User: What surface does this 75-residue minibinder cover on its target, a peptidyl-prolyl cis-trans isomerase from Pseudomonadota?

Target: MTLVQPGSFLTLHYRLSGPDGVAFIDTFAAQPATLSLGAGELSPALEERLIGLREGERAVFDLPAGVAFGERQPQMVQWVARKLLDELATPDQRWTVGDVVQFPTPDGTGTYAGTVRDVREDGAVLFDFNHPLAGQPVRFEVHIIGVL

Starting binder: GSRVMDAEKMVRKVRRILEIAGLTAEEIGRAHREQDEESARILEEVRRKAMAEGEEADDIGLVAVIAYLHYLDQQ

Structure prediction before any mutation:
């Protein structure tokens, strides 16, 4: 019987969800994930809950709002003018609340997701760049498969 | 559905705003993060300069957010 320790390499199933029960990540219906604790792959608060679990163990942790993914930051919610949207996307693109849009990084090597929250009468669109679970309580469900 | 904005046009927009501002992406991103009076003055000046060059004030917020997120990932 092997315990999860700081620095462990593990194989696990896990699920992260918010108050509505919708999973942000859910490996249970797919292949287990492999994690190296201390490598920054999960937030420290989530990794802390794994310490001391046994190989084969199942556990559920409820983390208070703001603990796993921080607080929502108002400055991460930004209007984007219609003129720029037309330049970056197809002109006359329709924007619907709930749409997830990928914005390239400054160097063009990746993207950040912005979620549409509102569409203004002049065509500007309000994008939310916060982590979906920022400022929310998080349910962290785990099944430890293997500890190395 | 999920959509991806044009990468080359976005990079060009960011570069243009940085050139107008005379600031690095890190400086703009940090100002966006801090939100104190000094940072607000920096971002307001960027908006003023950009608008004088024909850019939209709302575009500065997007550039600042993207710069800030990118800065965090490099830490």
């Amino acid at each position: 019987m092997t315990l999860v320790q700081p620095g462990s390499f593990l194989t696990l199933h896990y699920r992260l969800s918010g108050p509505d029960g919708v999973a942000f990540i859910d490996t249970f219906a797919a292949q287990p994930a492999t994690l190296s604790l201390g490598a920054g792959e999960l937030s420290p608060a989530l990794e802390e809950r794994l310490i001391g679990l046994r190989e084969g163990e199942r556990a559920v942790f409820d983390l208070p709002a703001g603990v796993a993914f921080g607080e929502r930051q108002p400055q991460m919610v930004q209007w984007v003018a219609r003129k720029l949207l037309d330049e970056l996307a197809t002109p006359d693109q329709r924007w619907t609340v709930g749409d997830v849009v990928q914005f390239p990084t400054p160097d063009g090597t990746g993207t950040y997701a912005g979620t549409v929250r509102d569409v203004r009468e002049d065509g500007a669109v309000l994008f939310d760049f916060n982590h979906p679970l920022a400022g929310q309580p998080v349910r962290f469900e785990v099944h430890i498969i293997g500890v190395l | 559905g999920s959509r991806v904005m044009d990468a080359e046009k976005m990079v060009r927009k960011v570069r243009r705003i940085l050139e107008i501002a005379g600031l690095t992406a890190e400086e703009i991103g940090r100002a966006h993060r801090e939100q104190d009076e000094e940072s607000a003055r920096i971002l307001e000046e960027v908006r003023r300069k950009a608008m004088a060059e024909g850019e939209e004030a709302d575009d500065i917020g997007l550039v600042a957010v993207i710069a800030y997120l990118h800065y965090l990932d490099q830490q």

Reply: It covers a largely hydrophobic patch. The binder's N-terminal loop pairs its backbone with target Q102 and sets a methionine among target L88, W95, V101 and F103. Its fourth helix lies across target M76, V80, P106, Y112 and F129. All structures and binding outcomes here are computed, not measured.

User: Will the target be bound less tightly after the binder mutations D59->L, L62->R and D73->N?

Reply: Yes, far less tightly, by prediction. Originally, binder D59 touches target L84, D73 hydrogen-bonds to target Y112, and L62 nestles against target V80, F103 and F129. The variant cannot be placed reliably. Burying arginine's charge is a plausible cause, though no mutation is isolated. The start remains the working design.

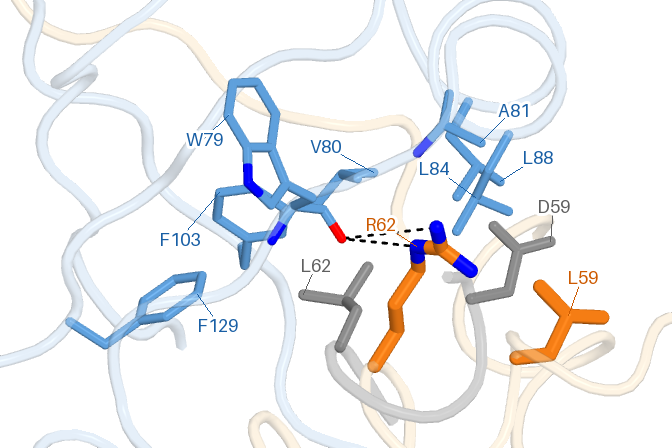
L62->R and D59->L near target V80, L84, F103 and F129, with old side chains gray, new ones orange and target residues blue. These views use one predicted model apiece and draw its polar contacts as dashes; the discussion ignores those that don't recur across predictions.

User: Comment on whether R3->S favours or disfavours binding.

Reply: It favours predicted binding and enters the working design. This loop position gives up a salt bridge to target D99 but keeps its backbone hydrogen bond to Q102. Elsewhere, binder E56 gains a salt bridge to target K83, while binder D58 loses one to target R120. These exchanges do not clearly explain the gain.

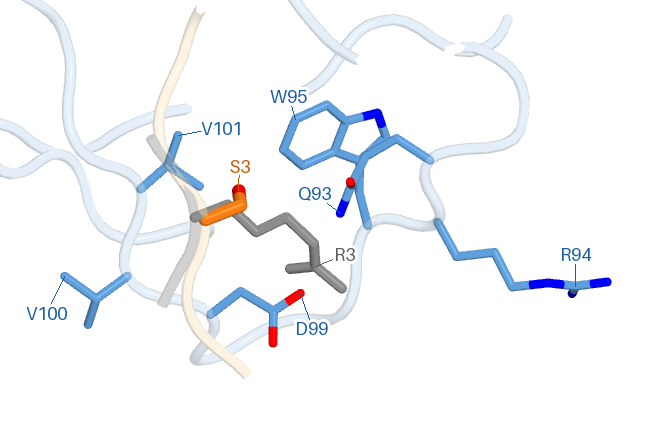
R3->S near target Q93, W95 and D99.

User: If S3->M, M5->K and R33->S went in, would the complex be more or less stable?

Reply: Less stable in the model, so they are dropped. Lysine loses binder M5's hydrophobic contacts with target L88, A89, W95, V101 and F103, and the backbone pairing with target Q102 shifts to binder S2. The pocket probably disfavours a charge, although the other mutations may contribute.

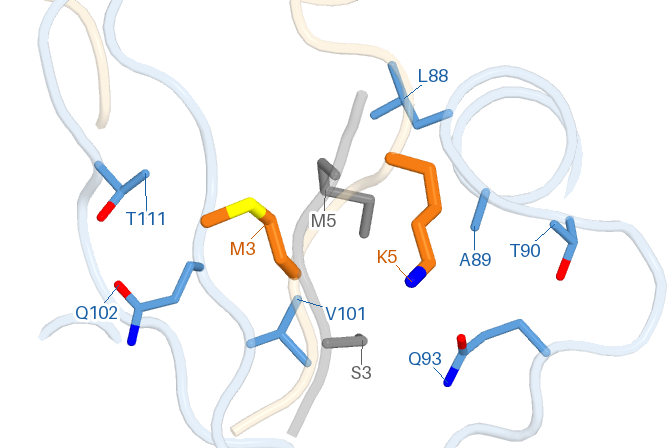
M5->K and S3->M near target L88, A89, V101 and Q102.

User: Is combining S3->R, A67->L and Y68->S expected to be affinity-enhancing or affinity-reducing?

Reply: Expected to be enhancing, and all three are carried forward. Arginine restores the salt bridge to target D99. On the fourth helix, L67 reaches target P106, where alanine makes no steady contact, and S68 keeps target M76 but loses Q73. The added hydrophobic contact may help, but the credit cannot be divided.

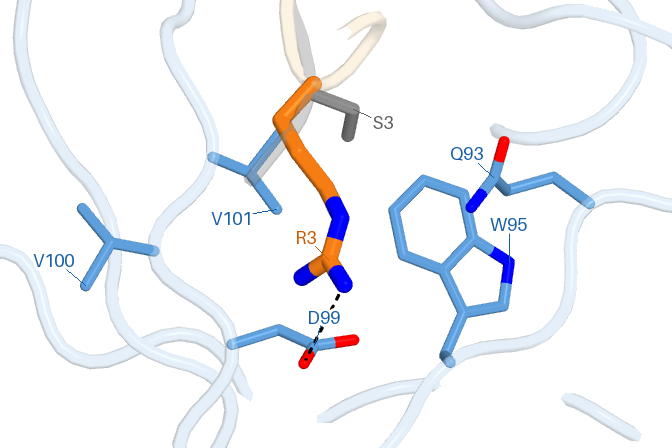
S3->R near target Q93, W95 and D99.

User: Say R33->A goes into the binder. Gain, loss, or no real change?

Reply: A predicted gain, so A33 joins the working design. This second-helix position keeps its backbone hydrogen bond to target Q75 while shedding contacts with Q73 and M76. Binder D73 regains a hydrogen bond to target Y112, although salt bridges to target K83 and E87 disappear. Removing the long side chain may let the binder settle differently.

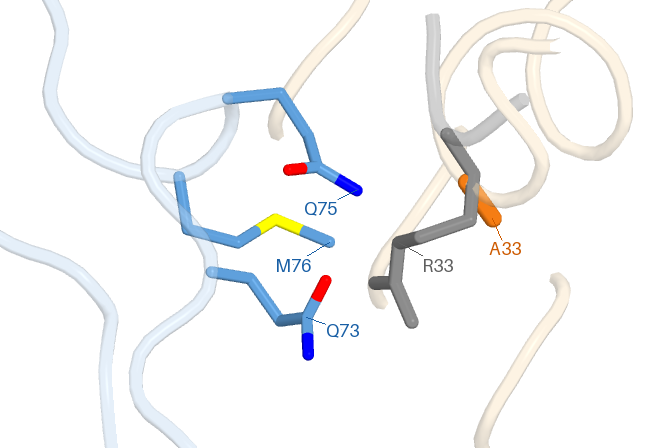
R33->A near target Q73, Q75 and M76.

User: Does R3->D render the binder less effective?

Reply: No, it is predicted to be about equally effective, and R3 stays. Aspartate loses the salt bridge to target D99 but hydrogen-bonds to W95 and preserves the Q102 backbone pairing. Positive charge seems dispensable here.

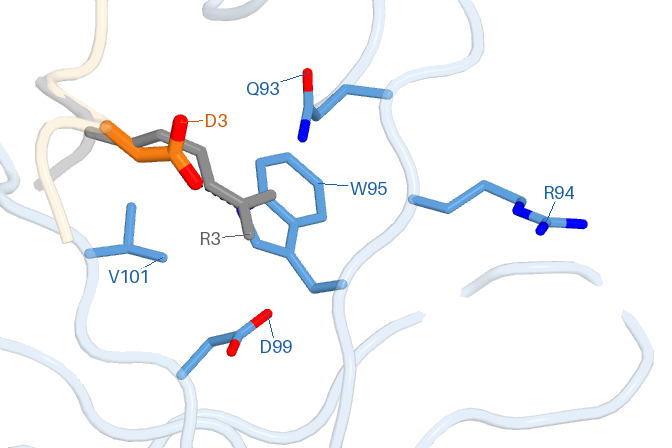
R3->D near target W95, D99 and V101.

User: Will the target be bound less tightly after A7->Q, V65->M and S68->Y?

Reply: Yes, less tightly in the prediction, so none is kept. Each larger side chain reaches further: Q7 to target G108, M65 to target M76 and V77, and Y68 to target Q75. However, binder M5 loses target P104, and binder H32 loses its hydrogen bond to target Q75. Their combined bulk may displace existing contacts.

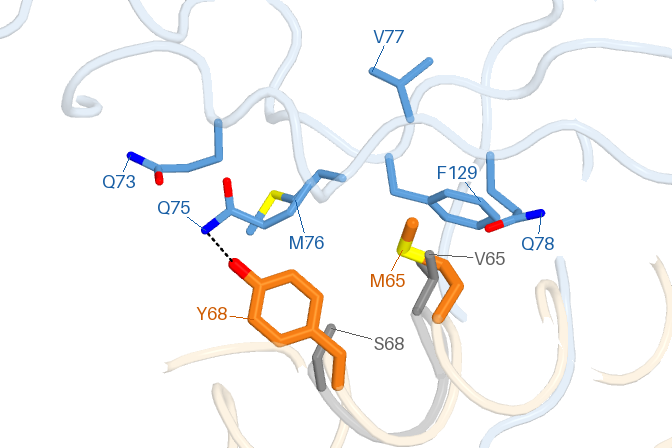
V65->M and S68->Y near target Q75, M76, V77 and F129.

User: Comment on whether M5->Y, K13->F and H70->W together favour or disfavour binding.

Reply: They disfavour modelled binding and are set aside. Tyrosine retains methionine's partners and adds target L85, phenylalanine leans on target L84, and tryptophan keeps histidine's contacts with target P106 and Y112. The contacts leave the loss unexplained, though bulky rings may fit less comfortably.

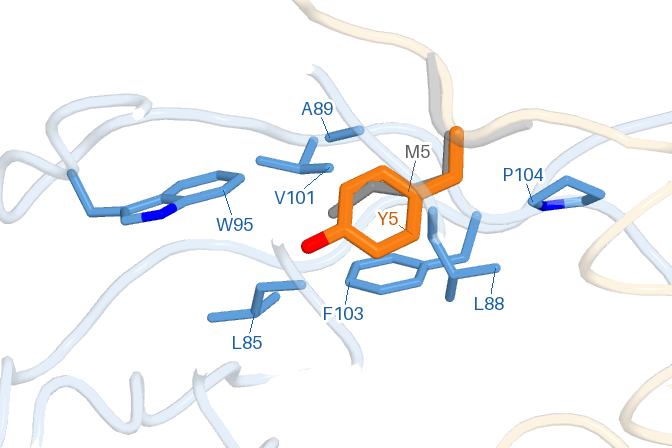
M5->Y near target L85, L88, W95 and F103.

User: With G1->I, would the complex be more or less stable?

Reply: About equally stable, as computed, so G1 remains. The terminal glycine has no steady partner, and isoleucine only grazes target V100, probably burying little surface.

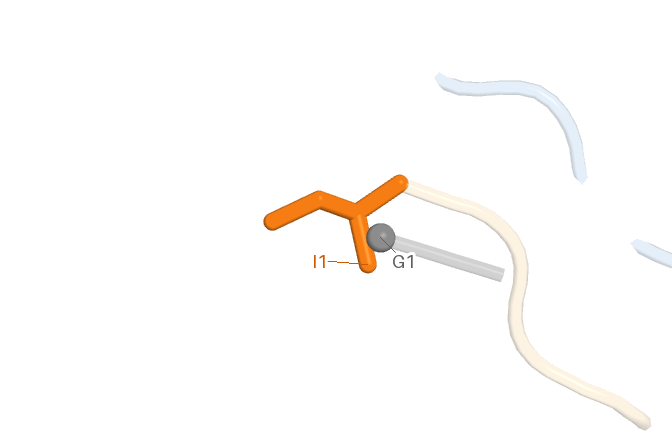
G1->I, with no target residue close enough to be drawn.

User: Is S68->M expected to enhance or reduce affinity?

Reply: Expected to do neither, and S68 stays. Serine touches target M76, and methionine extends to Q73 and Q75 as well. Those polar neighbours may offer little reward for a hydrophobic chain.

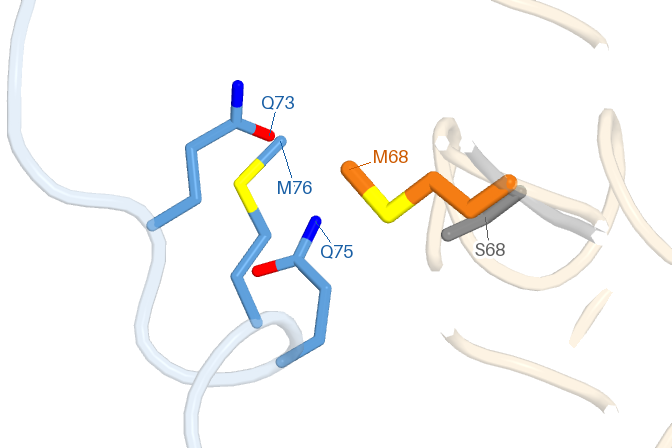
S68->M near target Q73, Q75 and M76.

User: Say we introduce S2->R. Gain, loss, or no real change?

Reply: No real change is predicted, so S2 remains. Arginine rests against target Q102, which serine only brushes, but the binder loses contacts with target P104 and D107 elsewhere, possibly cancelling any benefit.

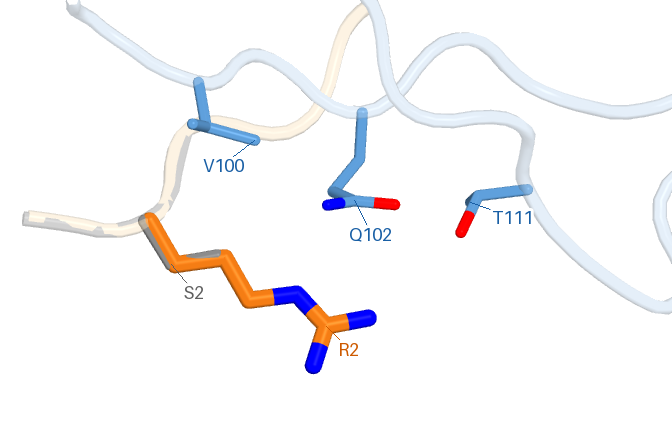
S2->R near target V100, Q102 and T111.

User: Does L62->V make the binder less effective?

Reply: No, about equally effective in the model, and L62 is retained. Valine still meets target V80 and F103 but falls short of F129. A smaller hydrophobic side chain apparently suffices.

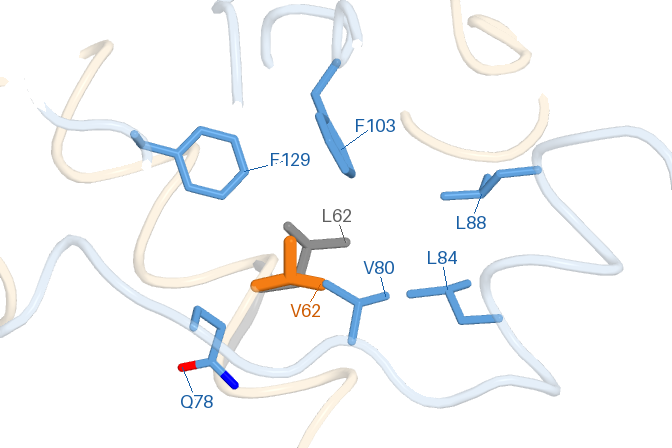
L62->V near target V80, F103 and F129.

User: Will the target be held less tightly after K9->T?

Reply: No, about equally tightly by prediction, so K9 stays. This first-helix position trades a hydrogen bond to the backbone of target E87 for packing against E87 and L88, while binder M5 loses target A89 and P104. The exchange seems roughly even.

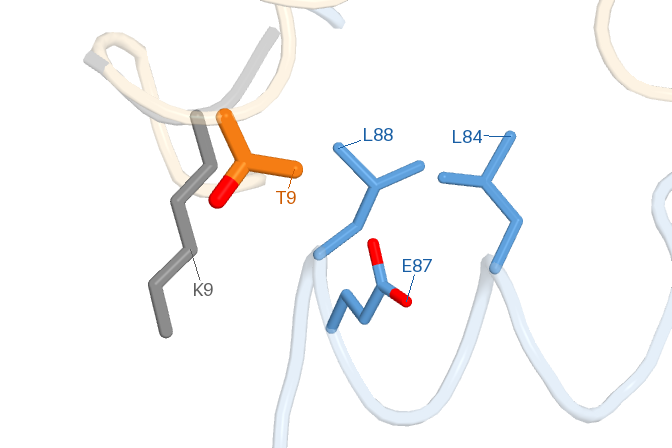
K9->T near target L84, E87 and L88.

User: Comment on whether D59->M favours or disfavours binding.

Reply: It is predicted to do neither and is not kept. Methionine adds target L88 to aspartate's contact with L84. That chemistry suits both leucines, but binder D6 loses target L88 and binder V65 loses target Q78, perhaps offsetting it.

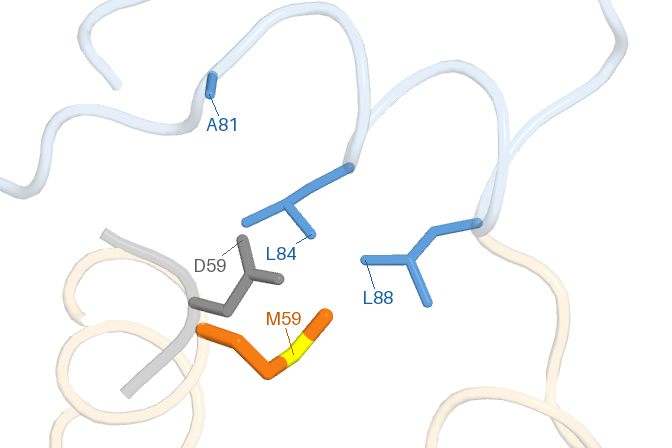
D59->M near target A81, L84 and L88.

User: If M10->K, A33->R and Q35->N went in, would the complex be more or less stable?

Reply: Far less stable, as modelled, so the working design stands. Binder M10 spans target L88 and P104, whereas lysine keeps only L88. Binder positions 33 and 35 still contact target Q75. A charge in this hydrophobic spot is a likely cost, but the variant also reverses the favourable R33->A, so lysine cannot take all the blame.

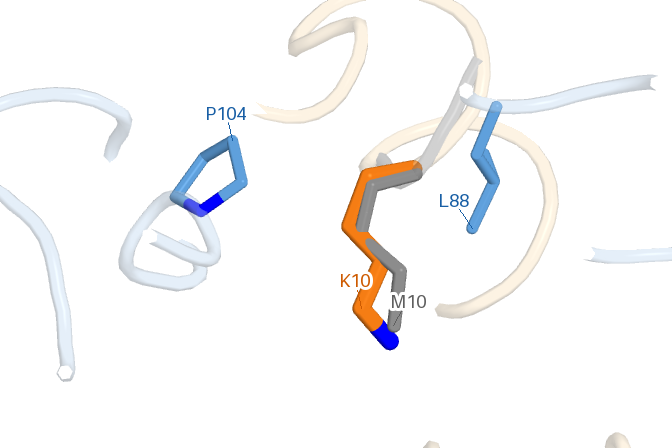
M10->K near target L88 and P104.

User: Are V4->Y, D58->E and V65->L together expected to enhance or reduce affinity?

Reply: Expected to do neither, and none is adopted. Tyrosine keeps target Q102 and adds T111, glutamate keeps target W79, and leucine swaps target Q78 for M76 while holding F129. The latter two mutations are conservative, which fits the outcome.

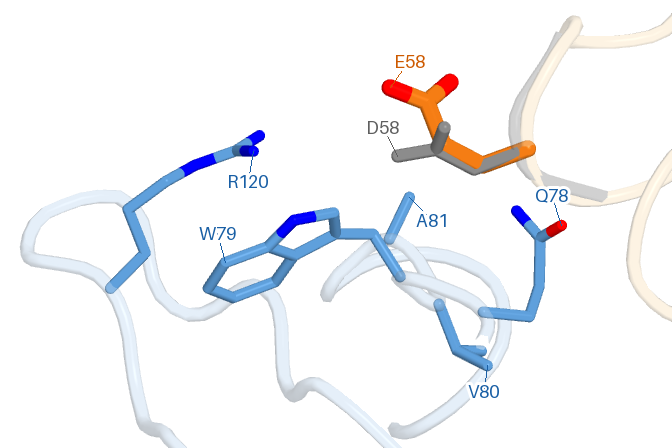
D58->E near target W79, A81 and R120.

User: Say R3->F goes in. Gain, loss, or no real change?

Reply: No real change in computed binding, so R3 stays. The ring lies against target Q93, W95, D99 and V101, and the backbone pairs with target V100 as well as Q102. This may compensate for the lost salt bridge.

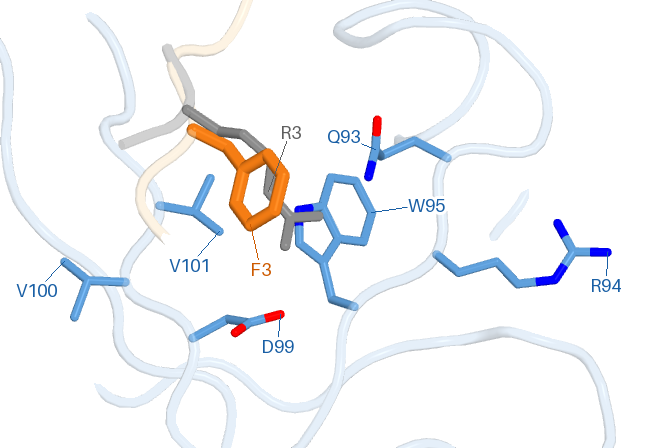
R3->F near target Q93, W95, D99 and V101.

User: Does G61->N render the binder less effective?

Reply: No, it is modelled as about equally effective, and G61 remains. Both residues merely skim target Q78, suggesting that this fourth-helix position contributes little.

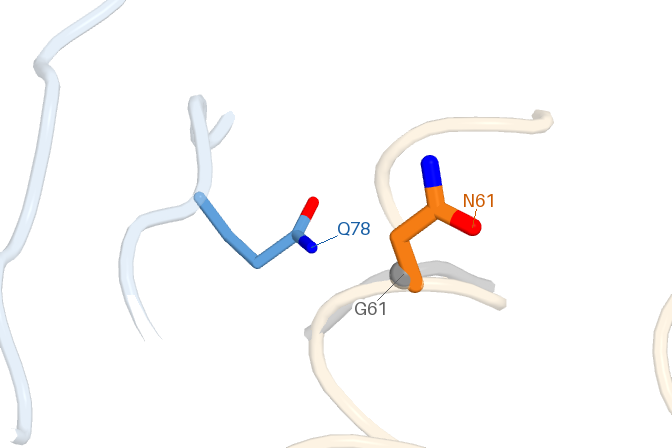
G61->N near target Q78.

User: Will the target be bound less tightly after R3->N, D58->S and G61->H?

Reply: No, about equally tightly in the prediction, and none is carried forward. Asparagine loses the salt bridge to target D99 but hydrogen-bonds to Q93 and keeps the Q102 pairing. Serine largely withdraws from target W79, and histidine, like glycine, hardly reaches target Q78. These side chains appear peripheral.

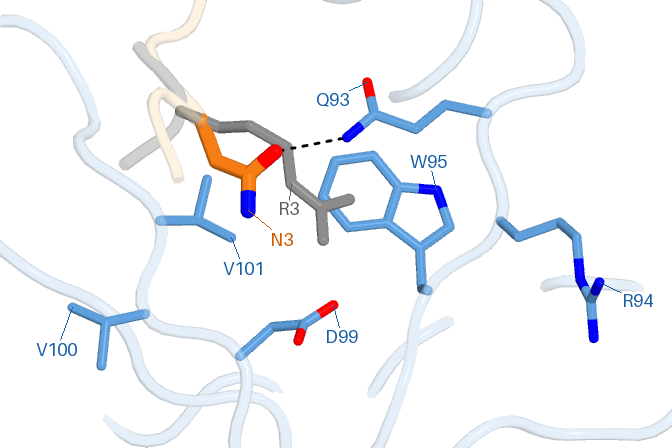
R3->N near target Q93, D99 and V101.

User: Which design ranks best overall?

Reply: The one differing from the start by R33->A, A67->L and Y68->S. It is predicted to bind far better, with a confidently modelled interface.

Best design: GSRVMDAEKMVRKVRRILEIAGLTAEEIGRAHAEQDEESARILEEVRRKAMAEGEEADDIGLVAVILSLHYLDQQ

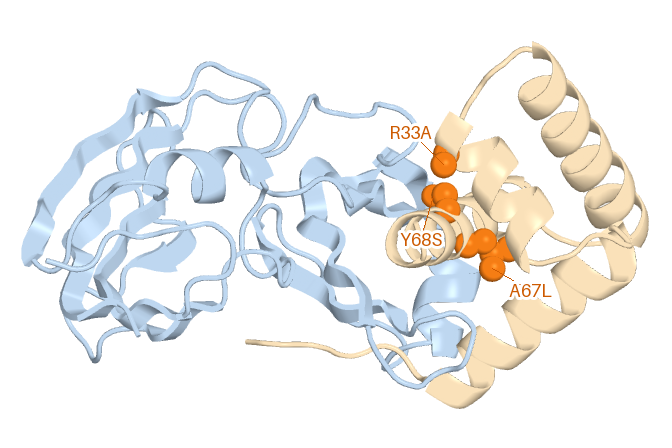
The whole final complex, target pale blue and binder pale orange, with side chains that differ from the start as orange spheres.

User: What does this target want from a binder?

Reply: The predictions favour an N-terminal loop whose backbone pairs with target Q102, while binder position 3 accepts varied side chains. They favour flexible hydrophobic residues nearby: binder M5 in the pocket of target L88, W95, V101 and F103, and binder M10 across target L88 and P104.

On the fourth helix, they favour aliphatic side chains at binder positions 62, 65, 66, 67 and 69, covering target V80, F103, P106, Y112 and F129, with binder H70 and D73 hydrogen-bonding to that tyrosine. Beside target Q75 and M76, alanine is preferred to arginine at binder position 33, and serine suffices at 68.

They argue against positive charge at binder positions 5, 10 and 62, and against crowding the interface with several bulky residues, although both cautions rest on combined mutations. Extra contacts at the rim alone bring little predicted benefit.